Client: The target is a DUF1413 domain-containing protein from Bacillota, possibly just one domain of it: MTTWRFDLNDEYSRKLEEAAAVRRLSVPDYIRYKLFGEMTIFSVDEVIKRIQAGDFEGREFTIPDVFSDEEWSHISKGSAGVLGKNFNAYIMEHPSLGIRFIADKTIKRRAVYTYIIN

The starting minibinder is: GKVKIKDASDEELKEIMKEIKPLIDEVREASKIGLSAENEALAKLFDYIGDTFEVENDFMGLLYFELQKFIDNPNFDLEELKDFFVELLQ

The predicted pose of the binder on its target:
Amino acid sequence: MTTWRFDLNDEYSRKLEEAAAVRRLSVPDYIRYKLFGEMTIFSVDEVIKRIQAGDFEGREFTIPDVFSDEEWSHISKGSAGVLGKNFNAYIMEHPSLGIRFIADKTIKRRAVYTYIIN
Amino acid sequence: GKVKIKDASDEELKEIMKEIKPLIDEVREASKIGLSAENEALAKLFDYIGDTFEVENDFMGLLYFELQKFIDNPNFDLEELKDFFVELLQ
Repeated sequence: MTTWRFDLNDEYSRKLEEAAAVRRLSVPDYIRYKLFGEMTIFSVDEVIKRIQAGDFEGREFTIPDVFSDEEWSHISKGSAGVLGKNFNAYIMEHPSLGIRFIADKTIKRRAVYTYIIN
Repeated sequence: GKVKIKDASDEELKEIMKEIKPLIDEVREASKIGLSAENEALAKLFDYIGDTFEVENDFMGLLYFELQKFIDNPNFDLEELKDFFVELLQ
């Protein structure tokens, strides 16, 4: 692992911290996201955190709904498939999360989920 | 451009299945190594399918489970695989 060090003036430090906070990312993760366009936000852990923090309770949603259009535009088809597989497997093994898979193929063949805490 | 199932000939689809079958075989073999190897092989398979066909991004999350029978069992031919994709993507 390589550590990089650089200095930012107070104005740019504040802008960076604010930008990262808007996306609920650490500063290092936000830097990775902006420089490389992908990566640490497309994980099962991040999807679950966003579902729990967001406005999803009692609603049907898909994994892309958890991300902005800009964020989702950075995922490859391969990574989207792997994320979907891993997320589905994880919630099946952890029913206490209250996230359930609903296969609705009648309208759009979409991987649809609900989030209900009781 | 991407291939539309309704417009593709059986011969064109079978040529595509010749590319998909070894990618499925690679997932099966990678699953014997571990989860990291399997996910890497799956990403390659899904990239090919997504680059080849018109598939919605959120459906990519289900594609593993739709392909499970081929991943688990090598006893299928190109015609069976073609028929599966026609049914899946029509």

Consultant: All structures and binding effects here come from computer prediction, not laboratory measurement.

Client: Good or bad for binding: L62N?

Consultant: Neither, by prediction. In the binder's third helix, Leu62 packs against the target's Phe101 and Ala111. Asn62 instead lies against target Arg109 and Arg110 and hydrogen-bonds to the Arg109 backbone. The polar contact may roughly repay the lost hydrophobic packing. The starting design remains the baseline.

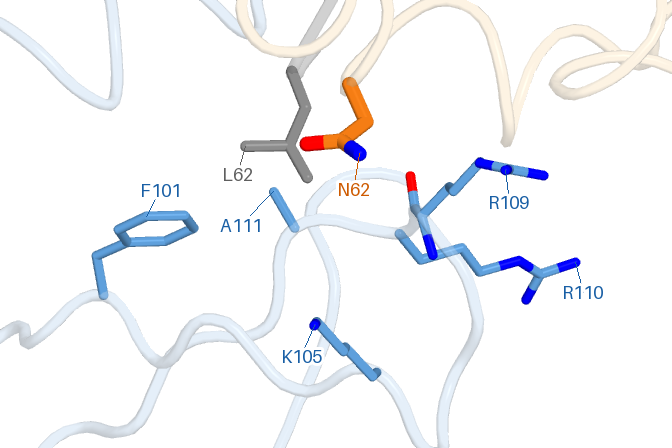
L62N near target Phe101, Arg109, Arg110 and Ala111, with the old side chain gray, the new one orange and target residues blue. Each close-up shows one of several predicted models, with close polar atoms joined by dashes; some don't hold up in repeat predictions, and the text doesn't count them.

Client: Does L35E/L67V cost us anything in binding?

Consultant: No, it gains predicted binding and becomes the baseline. Binder position 35, in the second helix, only grazes target Lys85 as either leucine or glutamate. Position 67, in the third, has no lasting target contact before or after. An acid near lysine could help, but the contacts don't explain the gain.

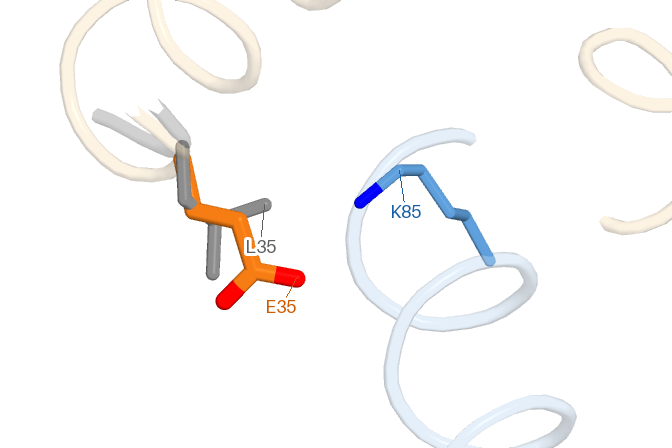
L35E beside target Lys85.

Client: What happens to binding in the F46Y/D47N/E56F variant?

Consultant: It is predicted to go down, so the baseline stays. In the binder's second helix, Tyr46 keeps phenylalanine's packing on target Gly81 and adds Gly78, while Asn47 keeps aspartate's hydrogen bond to the Gly78 backbone. The binder's loop residue Glu56 brushes target Lys77 and Arg110, whereas Phe56 makes no stable contact. Binder Val55 also loses its backbone hydrogen bond to Lys77. Removing acids beside a basic surface may hurt, but no single swap can be blamed.

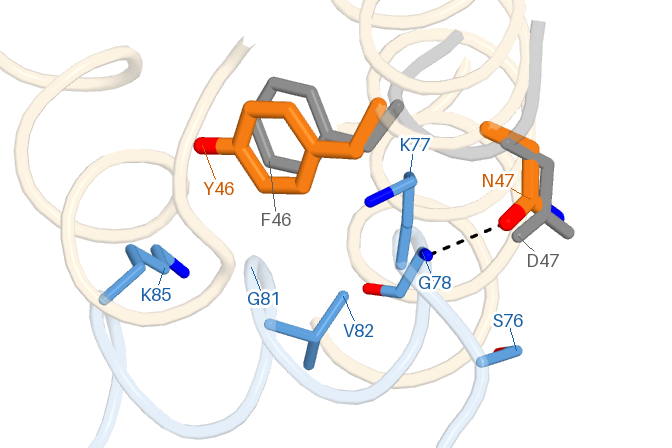
F46Y and D47N with target Lys77, Gly78 and Gly81.

Client: In what direction, if any, would E40W/M60Y move binding?

Consultant: Downward in the model, so neither swap is kept. Binder position 40 stays off the target. Tyr60, in the third helix, packs on target Lys77 and Ala80 as methionine does, but binder Val55 loses its bond to Lys77, and binder Asn57 its packing on Lys77 and Trp72. A rigid ring may crowd a spot that suits flexible methionine, though Trp40 could also contribute.

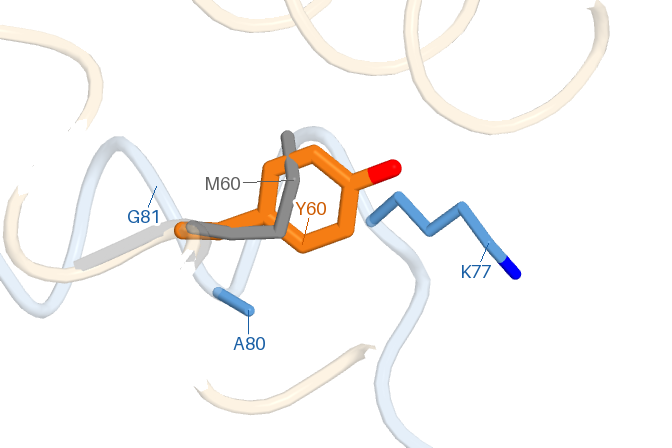
M60Y with target Lys77, Ala80 and Gly81.

Client: How does L88I look for binding?

Consultant: Unremarkable, with predicted binding unchanged and the baseline retained. Leu88, in the binder's fourth helix, hydrogen-bonds through its backbone to target Arg109. Ile88 has no persistent target contact, which suggests that bond is worth little.

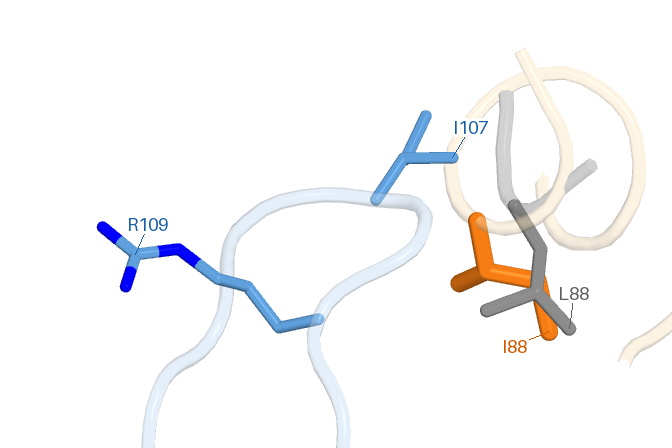
L88I near target Ile107 and Arg109.

Client: Does L62D make this binder stickier to the target?

Consultant: Yes, it is predicted to be stickier, and it becomes the baseline. Binder Leu62 rests on target Phe101, Arg109, Arg110 and Ala111. Asp62 keeps the packing on Arg110 and Ala111 and hydrogen-bonds to their backbones, while binder Asp58 gains a hydrogen bond to target Trp72. Since asparagine made little difference earlier, the negative charge may be what helps: a carboxylate suits both backbone NH groups and an arginine-rich loop.

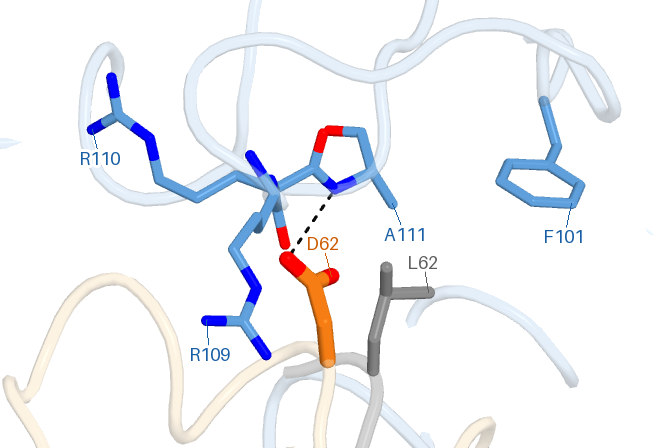
L62D with target Phe101, Arg109, Arg110 and Ala111.

Client: Good or bad for binding: P22E?

Consultant: Neither, as modelled, and it isn't carried forward. Position 22 sits in the binder's first helix, without steady target contact as proline or glutamate. Binder Leu88's bond to target Arg109 disappears, again at no evident cost.

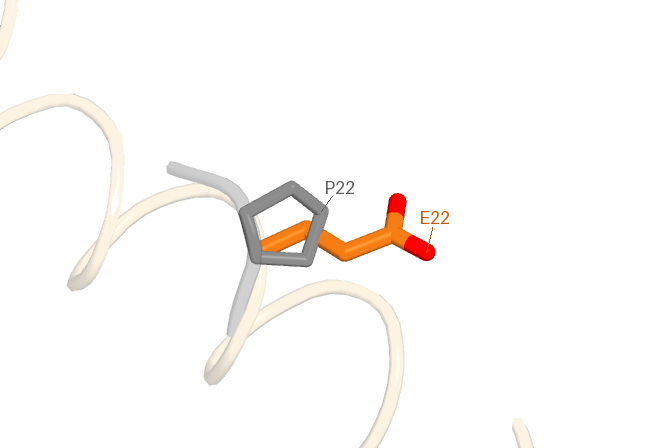
P22E, with no target residue close enough to draw.

Client: Does V55A/D58N/L88E cost us any binding?

Consultant: Yes, a great deal of predicted binding is lost, so the baseline stands. Binder Ala55 keeps valine's backbone bond to target Lys77, and Glu88 drops leucine's bond to target Arg109. In the binder's third helix, Asn58 still touches target Pro64 and hydrogen-bonds to Trp72, but loses aspartate's packing and salt bridge with Arg110. That could contribute, although the smaller side chain at 55 or the new acid at 88 may matter too.

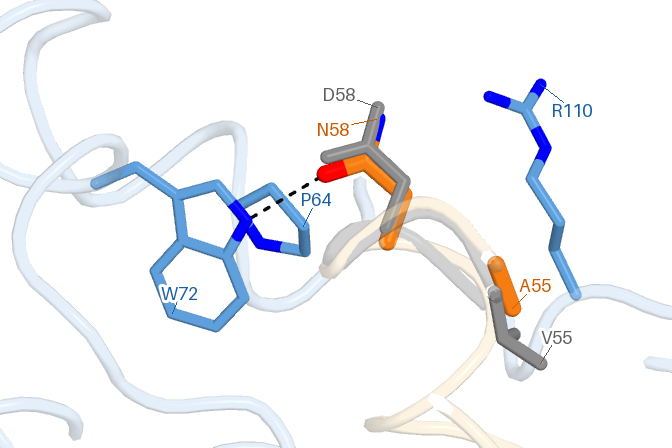
D58N and V55A, with target Pro64, Trp72 and Arg110.

Client: What happens to binding with A43T/D58F/L88Y?

Consultant: It is expected to fall sharply, and the swaps are dropped. Binder Thr43 packs on target Gly78 as alanine does, and Tyr88 keeps the backbone bond to target Arg109. Phe58 gives up aspartate's contacts with target Pro64 and Trp72 and the Arg110 salt bridge, merely skimming the loop from Lys108 to Arg110. Binder Val55 and Asn57 lose hydrogen bonds too. The aromatic ring may unsettle this stretch, but its effect isn't isolated.

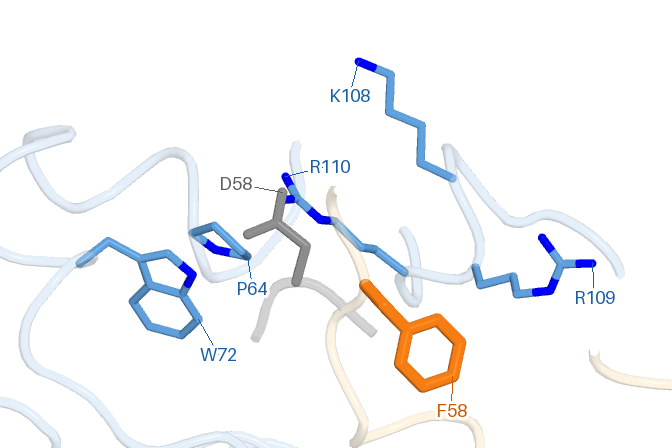
D58F with target Pro64, Trp72, Lys108, Arg109 and Arg110.

Client: Which way, if any, would L88Y alone move binding?

Consultant: Neither way; predicted binding stays put, as does the baseline. Here binder Tyr88 loses leucine's bond to target Arg109, while binder Phe59 gains packing on target Lys108 and Arg110. This points to A43T, D58F or the combination as the source of the previous drop.

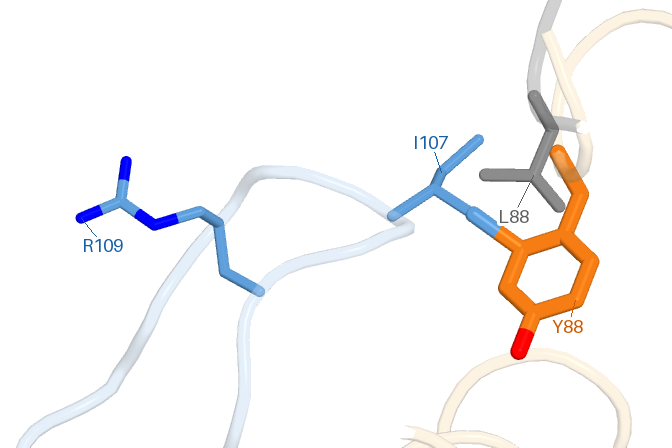
L88Y near target Ile107 and Arg109.

Client: How does E35Q/L42T/D58F look for binding?

Consultant: Poor; computed binding deteriorates, and the baseline holds. Binder Gln35 hydrogen-bonds to target Asn86, which glutamate only grazes, and Thr42 trades leucine's packing on target Lys85 for Val82. Phe58 rests on target Arg109, abandoning aspartate's partners Pro64, Trp72 and Arg110. Binder Val55 and Asn57 again lose their hydrogen bonds to target Lys77 and the Ile75 backbone. That repetition makes phenylalanine a suspect, without proving it.

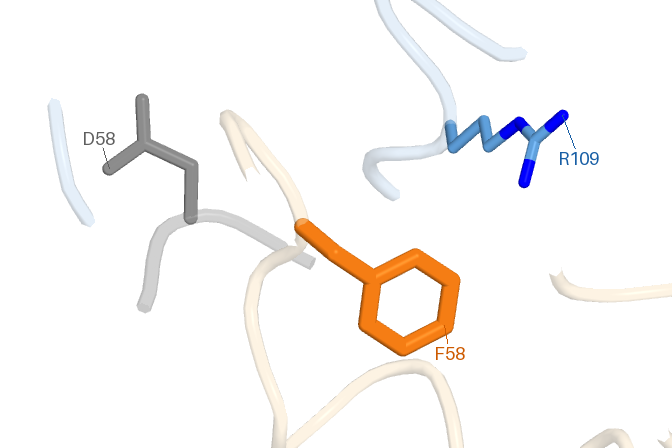
D58F beside target Arg109, with the old binder laid onto the new pose.

Client: Does D58K/E87D make the binder stickier?

Consultant: Yes, stickier by prediction, and this is the new baseline. Binder Lys58 gives up the Arg110 salt bridge for one with target Asp69, and packs on Pro64 and Trp72. In the binder's fourth helix, Asp87 forms a salt bridge with target Arg109, where glutamate had no regular contact. Either swap could be responsible. Lysine's long chain plausibly finds a different charge partner, so losing the Arg110 bridge cannot by itself account for the earlier drops.

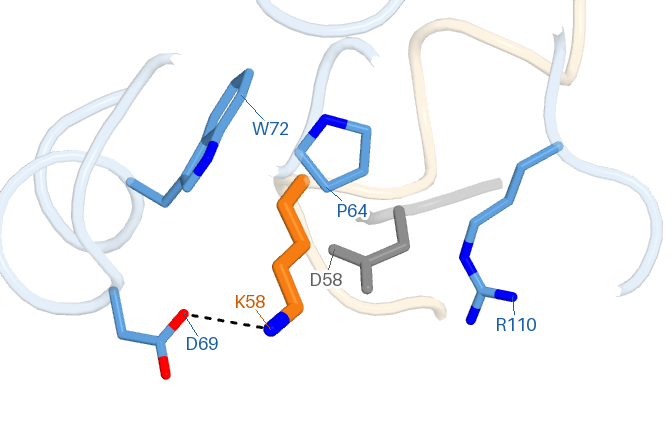
D58K with target Pro64, Asp69, Trp72 and Arg110.

Client: Good or bad for binding: D47N by itself?

Consultant: Neither, according to the model, so Asp47 stays. Binder Asn47 makes the same hydrogen bond to the backbone of target Gly78, though binder Glu66 loses a salt bridge with target Arg109. The charge at 47 seems dispensable, which casts more suspicion on F46Y or E56F in that earlier variant.

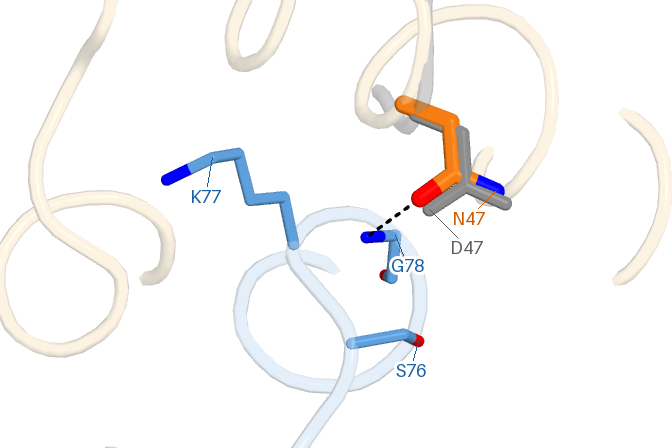
D47N with target Ser76, Lys77 and Gly78.

Client: Does K58I/G61T cost us anything?

Consultant: No cost; predicted binding holds, and the baseline is unchanged. Binder Ile58 loses lysine's contacts with target Asp69 and Trp72, packing on Thr62, Pro64 and Arg110. A helical turn away, binder Gly61 hardly reaches the target, whereas Thr61 packs on its Ile63, Trp72 and Ala80. Added packing may offset the lost salt bridge.

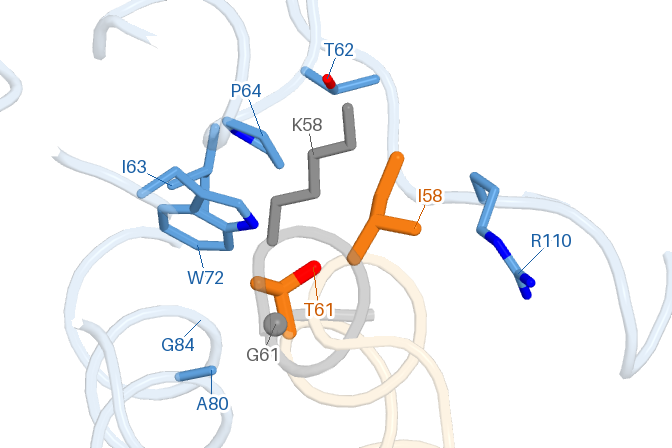
K58I and G61T with target Thr62, Ile63, Pro64, Trp72, Ala80 and Arg110.

Client: What happens to binding in the N39Y/A43M/M60W variant?

Consultant: It is predicted to plunge, so all three swaps are discarded. In the baseline, binder Asn39 packs on target Val82 and hydrogen-bonds to Lys85, Ala43 sits against Gly78, and Met60 lies on Lys77 and Ala80. The variant has no reliable modelled placement, so its contacts can't be read. Every swap adds bulk against the same target helix, making crowding a reasonable guess.

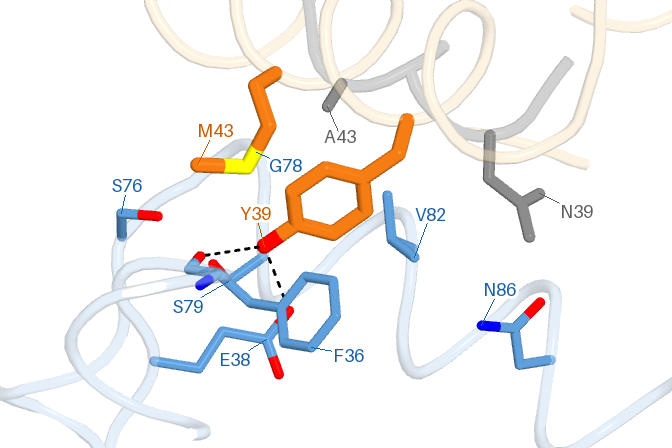
N39Y and A43M with target Gly78, Ser79, Val82 and Asn86.

Client: In what direction would E38L/G61D/D62N move binding, if at all?

Consultant: Upward, as computed, and it becomes the baseline. Binder position 38 only brushes target Lys85, before and after. Asp61 packs on target Ile63 and Pro64, which glycine doesn't reach. Asn62 loses aspartate's bond to the target's Ala111 backbone but packs along Arg109, Arg110 and Ala111. Binder Asn39 switches its hydrogen bond from target Lys85 to Asn86, and binder Lys58 gains a backbone bond to Arg110. Asp61 may fill spare room while preserving the local negative charge, but no swap can take sole credit.

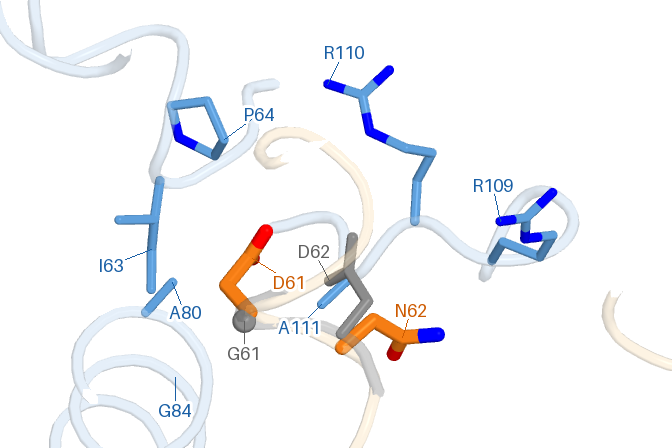
G61D and D62N with target Ile63, Pro64, Arg109, Arg110 and Ala111.

Client: Which design is best overall?

Consultant: That last variant, carrying L35E/E38L/D58K/G61D/D62N/L67V/E87D. Its predicted binding is far better than the starting design's, and its interface is modelled with confidence. The sequence is: GKVKIKDASDEELKEIMKEIKPLIDEVREASKIGESALNEALAKLFDYIGDTFEVENKFMDNLYFEVQKFIDNPNFDLEELKDFFVDLLQ

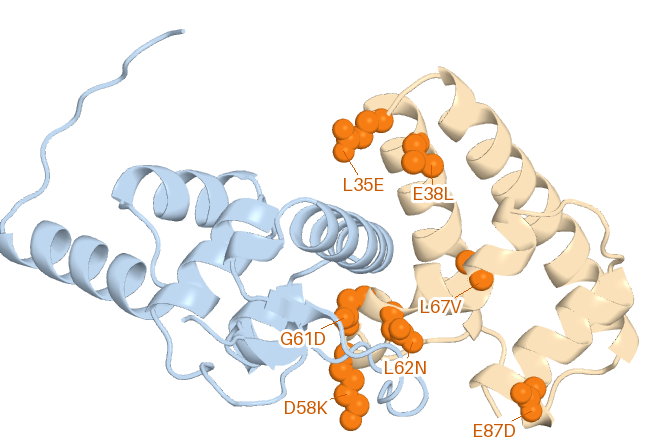
The final complex, with the target pale blue, the binder pale orange and side chains that differ from the start as orange spheres.

Client: So what does this target want from a binder?

Consultant: The predictions favor a close fit along the target helix running from Lys77 to Asn88. Glycines leave a helix surface exposed, and the binder covers Gly78 with small Ala43 and Gly81 with flat Phe46. Binder Leu42, Tyr64 and Phe65 provide hydrophobic packing on target Lys85 and Asn88, and flexible Met60 lies on Lys77. Hydrogen bonds come from binder Asn39, aspartate or asparagine at 47, the Val55 backbone, and Asn57, which engages target Trp72, Ile75 and Lys77.

Toward the target's Pro64 and its Arg109 to Ala111 loop, they favor binder Phe59 against the arginines, a small side chain at 61, a short polar one at 62, and an acid at one of those two positions. Binder position 58 accommodates aspartate, lysine or, alongside Thr61, isoleucine; the final Lys58 sits near Arg110 despite their like charges. Binder positions 22 and 88 seem to matter little.

They disfavor aromatic rings at binder positions 58 and 60, added bulk at 39 and 43, and changes that loosen Val55 and Asn57 together, though those warnings all rest on combined swaps.